# Shaping a nanobody against a DsrE family protein

An arginine projects from the end of a helix on the DsrE family protein of Leifsonia, offering a partner both a charged tip and a long stalk to lean against. That helix and a neighbouring one form most of the site considered here, where small side chains lie among charged ones. The binder is a nanobody, with three variable loops (CDR1, CDR2 and CDR3) on a supporting framework.

Target sequence: MNDVPGATSSSGVVVHLNDSDPAKHAAVLRNVSNLIDALEPETKIELVVHGPAISLLLPGSPHSETVRALQHRGLAVDACQNTLRGEHILPDRLIPDTVVVPSGIAHLVIRQREGWAYLHP

Starting nanobody: EVQLVESGGRLVRTGGSLRLSCAASGSTSSIDLMGWFRQAPGKEREVVALIKVASGRPWHADFVKGRFTISRDNAKNTVYLQMNSLKPEDTAVYYCAALDKESMELYWGQGTQVTVSS

A model of the two together, with the target as the first chain:
Amino acid sequence: MNDVPGATSSSGVVVHLNDSDPAKHAAVLRNVSNLIDALEPETKIELVVHGPAISLLLPGSPHSETVRALQHRGLAVDACQNTLRGEHILPDRLIPDTVVVPSGIAHLVIRQREGWAYLHP
Amino acid sequence: EVQLVESGGRLVRTGGSLRLSCAASGSTSSIDLMGWFRQAPGKEREVVALIKVASGRPWHADFVKGRFTISRDNAKNTVYLQMNSLKPEDTAVYYCAALDKESMELYWGQGTQVTVSS
Repeated sequence: MNDVPGATSSSGVVVHLNDSDPAKHAAVLRNVSNLIDALEPETKIELVVHGPAISLLLPGSPHSETVRALQHRGLAVDACQNTLRGEHILPDRLIPDTVVVPSGIAHLVIRQREGWAYLHP
Repeated sequence: EVQLVESGGRLVRTGGSLRLSCAASGSTSSIDLMGWFRQAPGKEREVVALIKVASGRPWHADFVKGRFTISRDNAKNTVYLQMNSLKPEDTAVYYCAALDKESMELYWGQGTQVTVSS
């Protein structure tokens, strides 16, 4: 008997970001903003950031304050612990309200198993 | 090409009120969000309140909820921050910000100083 987790309000969207390019960051954040506008207000949206994309979450990066604004529109931001360790970045260097997950790619799998939509724009 | 001009910052006593305003001009057709950030001495800049331009839907940070109210005048491309029950910890430079949907970059005003004395 299989669950249909997409039928609950806990279902969401997980957006995958693993590029360092600021133009890609802008495009993905525009996609996030469009999702916030288009989907039901209670829809959970998580941006999962790992690998070279971690630069987005450092203060002073071109779009870090845009991420802050979108967080207050309901965006959750997850940073990969393995990336932080490999880059020697302490979690307190990241923008506020960033959630550190043990593994970015594992988190993407977990959310998909929970019935979340997966986007890699 | 978006220009933001803040006004209204001044010295007030604890418990007092202020109204900040921010007029947007230039290429404003793609502005998605407008709002207010603040930066206190020695602290990072933080979001105070935002408003979705298309819908007028507001959001307020928990630390100002019940005391500050963001609003927008569609006809003038202007946002306001009504600040009531001011506390010394509200002392900061307040910045108007606008998010351009095409670039996903924030445009900033020059800031207006709010000082709340004991």

All structures and outcomes are computed rather than measured, with each gain or loss reflecting how a structure prediction model rates the variant's interface. Each trial alters the reference, the best nanobody so far, beginning with the starting design. Residues are numbered sequentially along each chain, not by an antibody scheme.

## Trial 1: Leu106Ser

Leu106Ser, in CDR3, gives a large predicted loss. The leucine rests against target Glu65, whereas the serine variant has no reliable placement on the target. A small polar side chain probably cannot cover the hydrocarbon portion of that glutamate.

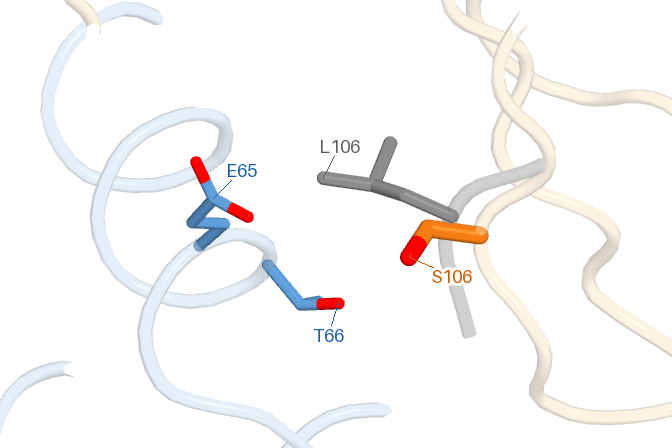
Leu106Ser is laid onto the earlier pose, with the old side chain in gray, the new in orange, and target Glu65 and Thr66 in blue. Throughout, dashed lines are the polar contacts of just the one model drawn; some don't hold up in repeat predictions, and the text doesn't count them.

## Trial 2: Asp32Ser and Leu50Ile

Together, Asp32Ser in CDR1 and Leu50Ile in CDR2 come out far behind in the prediction. In the reference, Asp32 hydrogen-bonds to target Ser33 and Leu50 lies against target Ala69. The variant cannot be placed with confidence. One change removes a charge and the other moves a branch toward the backbone, and either could be responsible.

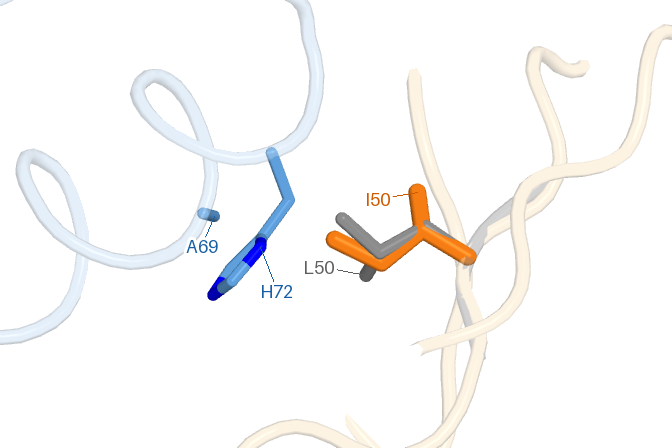
Leu50Ile is overlaid on the earlier pose beside target Ala69 and His72.

## Trial 3: Lys52Tyr

Lys52Tyr, in CDR2, makes a much poorer predicted binder. The lysine forms a salt bridge with target Asp37, despite lying near the positive target Arg73. With tyrosine, no dependable pose emerges, suggesting that the charge pair is worth more than relief from the repulsion.

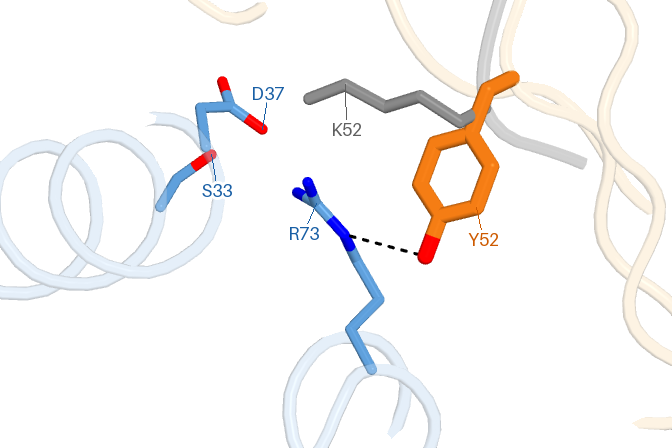
Lys52Tyr appears with target Ser33, Asp37 and Arg73.

## Trial 4: Leu106Phe

Leu106Phe, in CDR3, gives a predicted gain. Where leucine reaches only target Glu65, the ring also covers Thr66 and Ala69 on the same helix, so a broader nonpolar face seems to suit this patch. Binder Phe37 now meets target Glu65 and binder Glu105 meets target Pro62, although binder Lys101 loses its salt bridge to target Asp37. This variant becomes the reference.

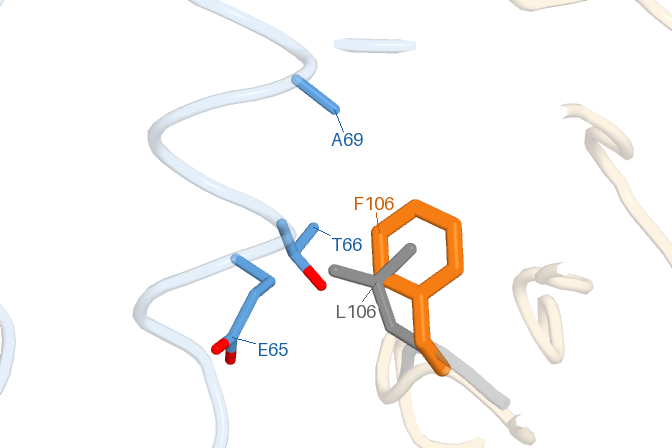
Leu106Phe appears with target Glu65, Thr66 and Ala69.

## Trial 5: Leu33Lys

With Leu33Lys in CDR1, the nanobody falls far behind in the prediction. Leucine leans on target Arg73, while the lysine variant finds no convincing position. The likely difficulty is that a positive charge replaces a nonpolar surface next to an arginine.

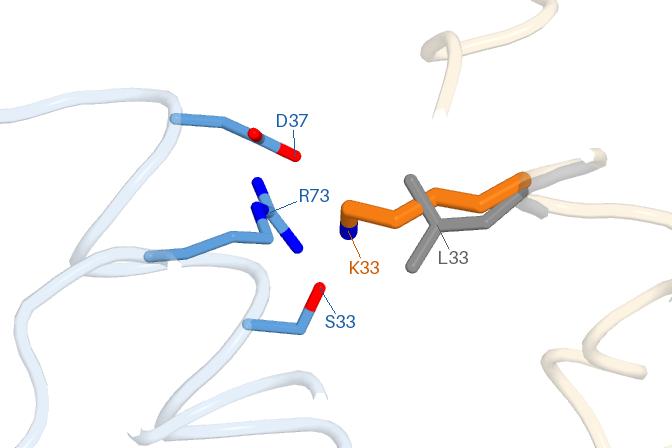
Leu33Lys is laid onto the earlier pose near target Ser33, Asp37 and Arg73.

## Trial 6: Met104His

Met104His, in CDR3, brings a large predicted loss. Methionine nestles among target Ala26, Leu29, Arg30 and Thr66, spanning both helices, and its backbone hydrogen-bonds to that threonine. The variant docks differently, with histidine against target Ile54, Ser55 and Glu87 and hydrogen-bonded to the last. A rigid polar ring probably fits the original niche poorly.

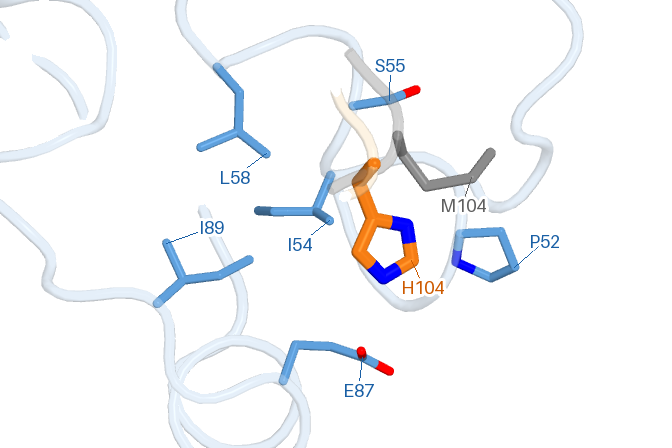
Met104His is shown with the old binder laid onto the new pose, near target Ile54, Ser55 and Glu87.

## Trial 7: Ser30Ile and Asp100Glu

Ser30Ile in CDR1 and Asp100Glu in CDR3 leave the prediction about level. Neither position touches the target consistently, before or after, which may be why the added bulk matters little. Neither change is kept.

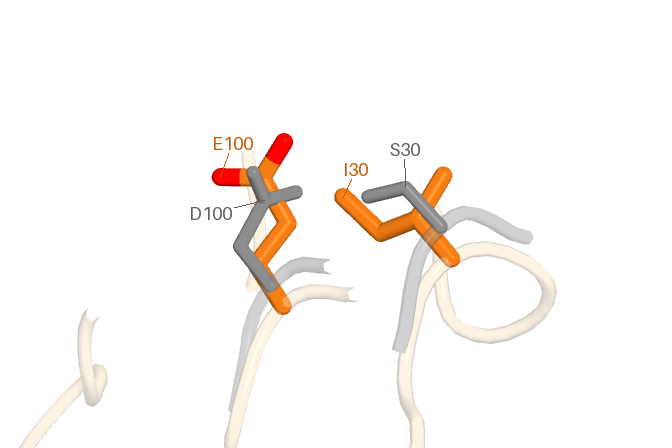
Ser30Ile and Asp100Glu have no target residue close enough to draw.

## Trial 8: Leu99Phe

Leu99Phe, in CDR3, yields a far poorer predicted binder. The ring keeps leucine's contact with target Thr66 and adds target Ala69, but the nanobody shifts. Binder Asp32 gains a salt bridge to target Arg73, while binder Lys52 loses its bridge to target Asp37 and binder Val47 leaves target His72. The extra bulk apparently buys local contact at the expense of the overall fit.

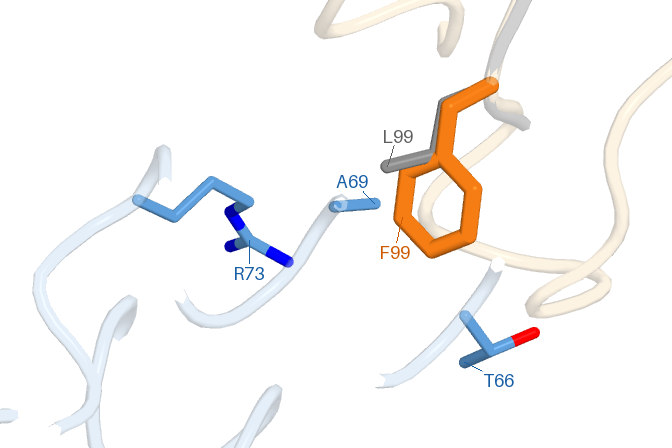
Leu99Phe is shown with the old binder laid onto the new pose, beside target Thr66, Ala69 and Arg73.

## Trial 9: Met104Asp and Phe106Trp

Pairing Met104Asp with Phe106Trp in CDR3 produces a large predicted loss. In the reference, methionine spans the two helices and phenylalanine covers target Glu65, Thr66 and Ala69. The variant's placement is uncertain. Burying a carboxylate could be costly and tryptophan could be too large, but the pair does not separate these effects.

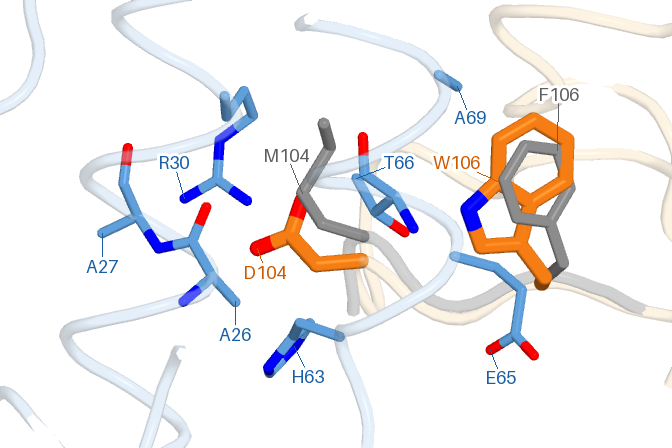
Met104Asp and Phe106Trp are overlaid on the earlier pose near target Ala26, Arg30, Glu65, Thr66 and Ala69.

## Trial 10: Glu102Ser

Glu102Ser, in CDR3, makes no appreciable difference to predicted binding. Both residues hydrogen-bond to target Arg30 through their backbone, so the side chain appears to contribute little. The reference keeps its glutamate.

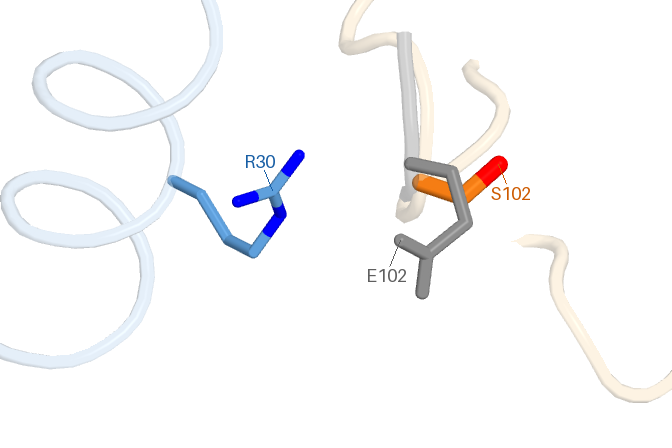
Glu102Ser appears beside target Arg30.

## Trial 11: Leu99Val

The CDR3 change Leu99Val comes out far behind in the prediction. Leucine touches target Thr66, but with valine the nanobody has no trustworthy pose. Since the larger phenylalanine also fares badly, this position seems to require a particular reach and shape.

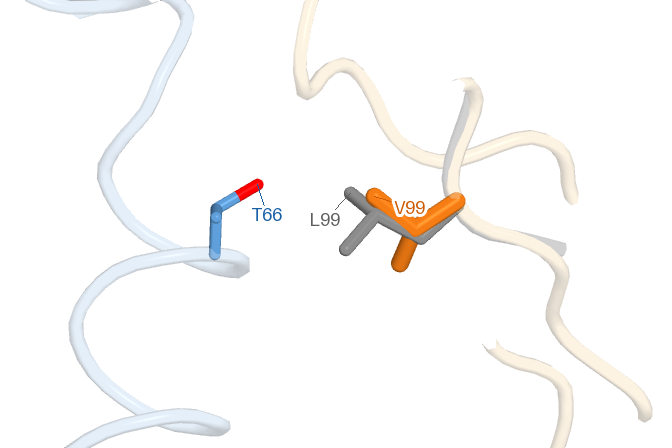
Leu99Val appears beside target Thr66.

## Trial 12: Asp32Asn

For Asp32Asn in CDR1, the predicted loss is large. Aspartate hydrogen-bonds to target Ser33, which asparagine only grazes, and binder Lys52 stops resting against target Asp37. Removing a negative charge near that target aspartate might look helpful, but the binder's carboxylate may help organize these polar neighbours.

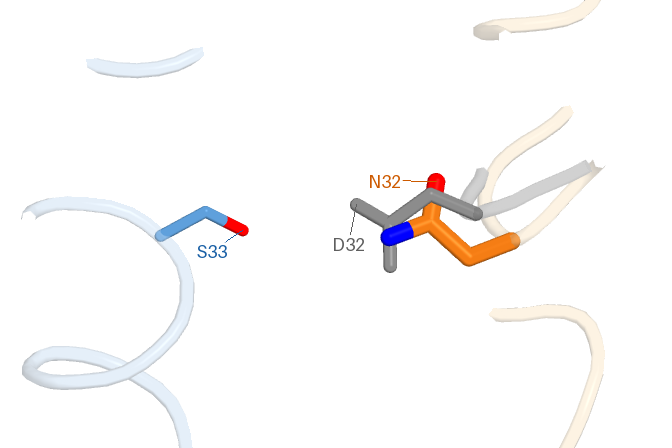
Asp32Asn appears beside target Ser33.

## Trial 13: Ala54Ser

Ala54Ser, in CDR2, comes out ahead in the prediction. Neither residue makes a lasting contact with the target, although Val47 in the binder's framework newly meets target Arg68. The contacts do not explain how the added hydroxyl helps. Ser54 joins Phe106 in the reference.

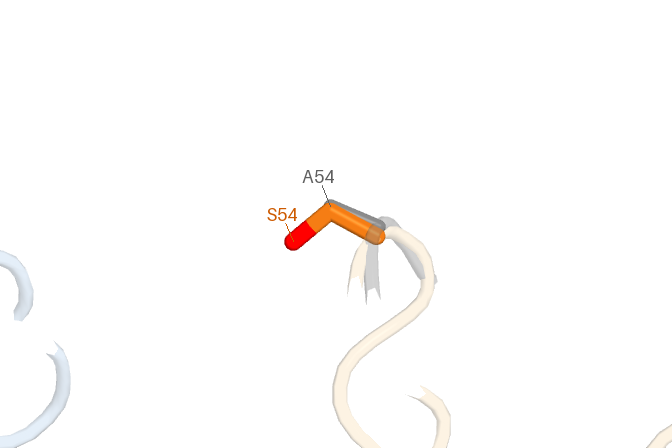
Ala54Ser has no target residue close enough to draw.

## Trial 14: Asp32Leu

Asp32Leu, in CDR1, makes a poorer predicted binder. In the current reference the aspartate only brushes target Ser33, and leucine does the same. Elsewhere, binder Val47 parts from target Arg68 and binder Lys52 loses its packing against target Asp37. As with asparagine, the cost may arise through neighbouring residues.

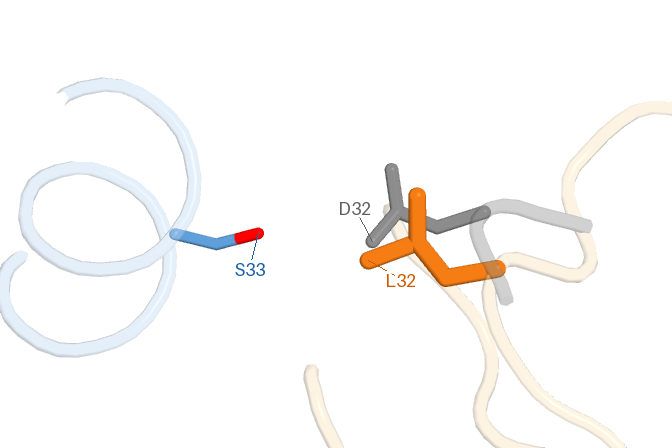
Asp32Leu appears beside target Ser33.

## Trial 15: Met104Leu

Met104Leu, in CDR3, leads to a large predicted loss. Methionine reaches among target Ala26, Leu29, Arg30 and Thr66, whereas the leucine variant cannot be reliably positioned. Nonpolar character alone seems insufficient, and the niche probably favors a flexible, unbranched chain.

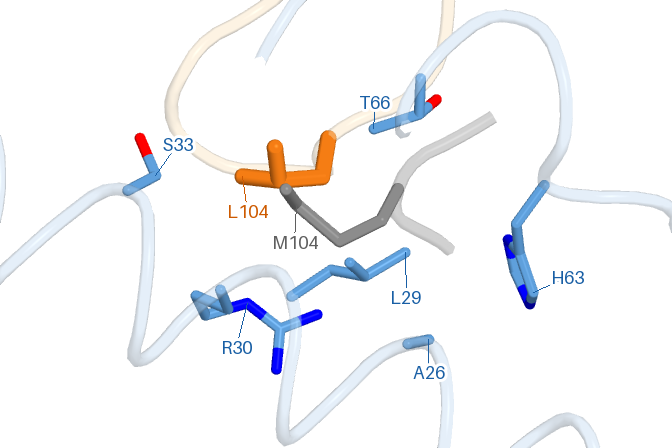
Met104Leu appears with target Ala26, Leu29, Arg30, Ser33, His63 and Thr66.

## Trial 16: Leu50Phe and Leu99Ile

Leu50Phe in CDR2, combined with Leu99Ile in CDR3, falls far behind in the prediction. Binder Leu50 lies against target Ala69 and Arg73, but phenylalanine scarcely meets the alanine. Isoleucine preserves the contact with target Thr66.

CDR2 gains hydrogen bonds to target Asn34 and Asp37, yet the salt bridge from binder Lys52 disappears, as do the contacts of binder Phe37 with target Glu65 and binder Val47 with target Arg68. Either change could drive this rearrangement.

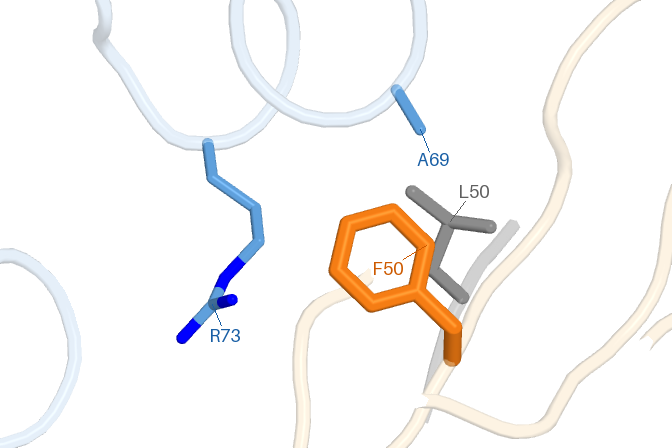
Leu50Phe appears with target Ala69 and Arg73.

## Trial 17: Pro58Thr and Trp59Asn

Pro58Thr and Trp59Asn, both in CDR2, make a better predicted binder. In the current reference, Trp59 rests only on target Arg73. Asparagine keeps that contact, lies against target His72 and hydrogen-bonds to its backbone, although binder Lys52 loses its packing against target Asp37.

A compact amide may suit this helix end. Binder position 58 has no stable contact either way, but replacing proline could relax the backbone, so neither change earns the credit alone. Both enter the reference.

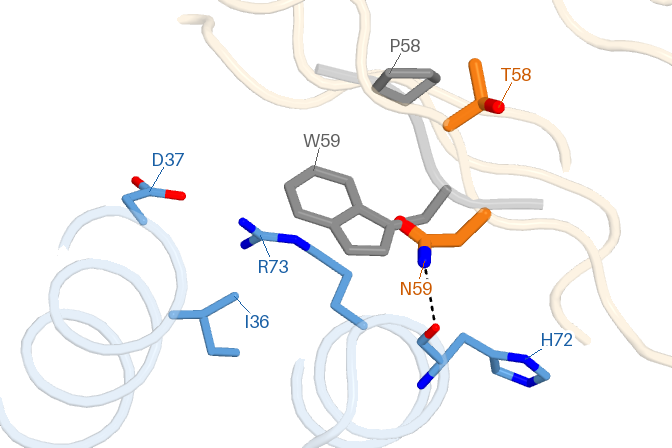
Trp59Asn and Pro58Thr appear with target Ile36, Asp37, His72 and Arg73.

## Trial 18: Lys101Arg

With Lys101Arg in CDR3, predicted binding is essentially unchanged. Both residues lie against target Arg30 and hydrogen-bond to it through their backbone. Arginine adds a hydrogen bond to target Asn34 but brings its charge close to target Arg30, and the effects may cancel. Lysine stays.

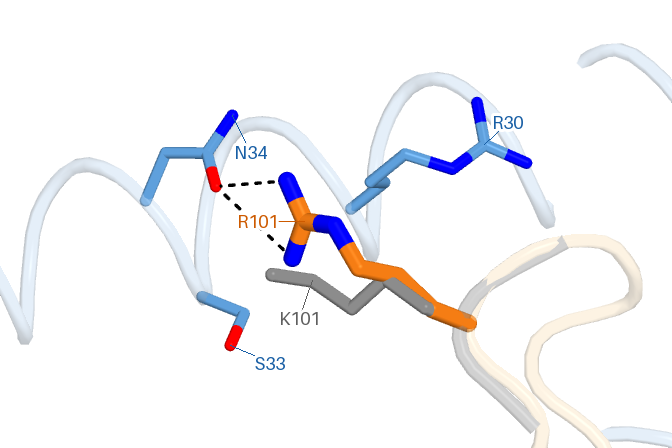
Lys101Arg appears with target Arg30, Ser33 and Asn34.

## Trial 19: Thr28Ile

Thr28Ile, in CDR1, roughly ties with the reference in the prediction. Neither side chain steadily engages the target, so the lost hydroxyl presumably matters little. The change is not carried forward.

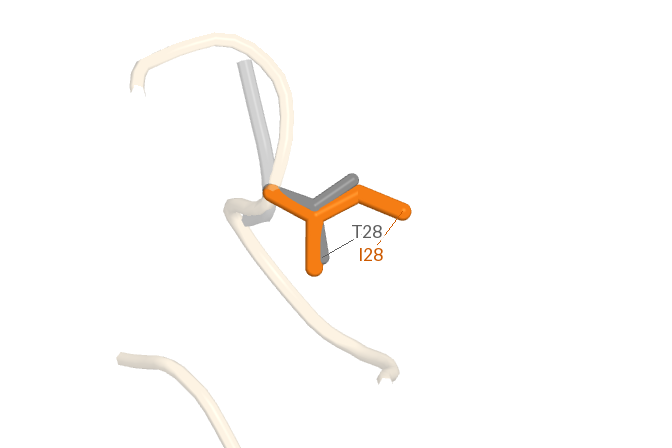
Thr28Ile has no target residue close enough to draw.

## What the target wants from a binder

The best design overall comes from trial 17 and carries Ala54Ser, Pro58Thr, Trp59Asn and Leu106Phe. It is a far better predicted binder than the start, and its interface is modelled with confidence.

Final nanobody: EVQLVESGGRLVRTGGSLRLSCAASGSTSSIDLMGWFRQAPGKEREVVALIKVSSGRTNHADFVKGRFTISRDNAKNTVYLQMNSLKPEDTAVYYCAALDKESMEFYWGQGTQVTVSS

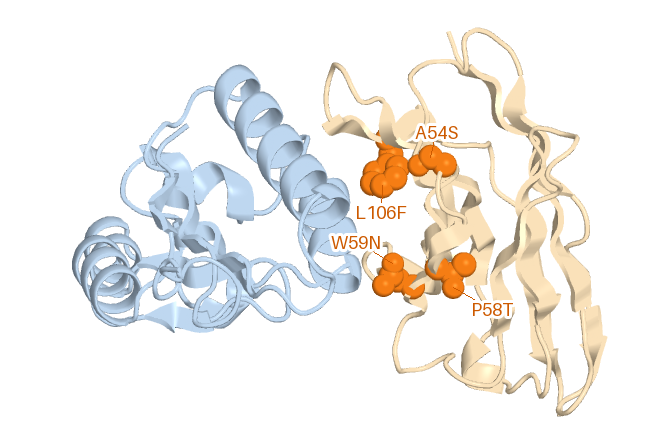
The final complex shows the target in pale blue and the binder in pale orange, with side chains that differ from the start as orange spheres.

The predictions favor a closely fitted nonpolar centre in CDR3: flexible Met104 between the target's helices, Leu99 on target Thr66, and aromatic Phe106 across target Glu65, Thr66 and Ala69. Binder Leu33 and Leu50 extend this surface to target Arg73, while framework residues Phe37, Val47 and Trp108 lie along the same target helix.

Around that centre, they favor a positive Lys52 opposite target Asp37, aspartate at binder position 32, and CDR3 backbone hydrogen bonds to target Arg30, His63 and Thr66. They also prefer binder Asn59 at the backbone of target His72, tested only alongside binder Thr58, and serine at binder position 54, for reasons that remain unclear. The changes tried at binder positions 28, 30, 100, 101 and 102 make little difference.

In the binder, the predictions argue against replacing Met104, resizing Leu99, shrinking position 106 to serine, removing the charge of Asp32 or Lys52, or putting a positive charge at position 33. New contacts offer no predicted benefit in the variants that also displace the nanobody from its fit across the two helices.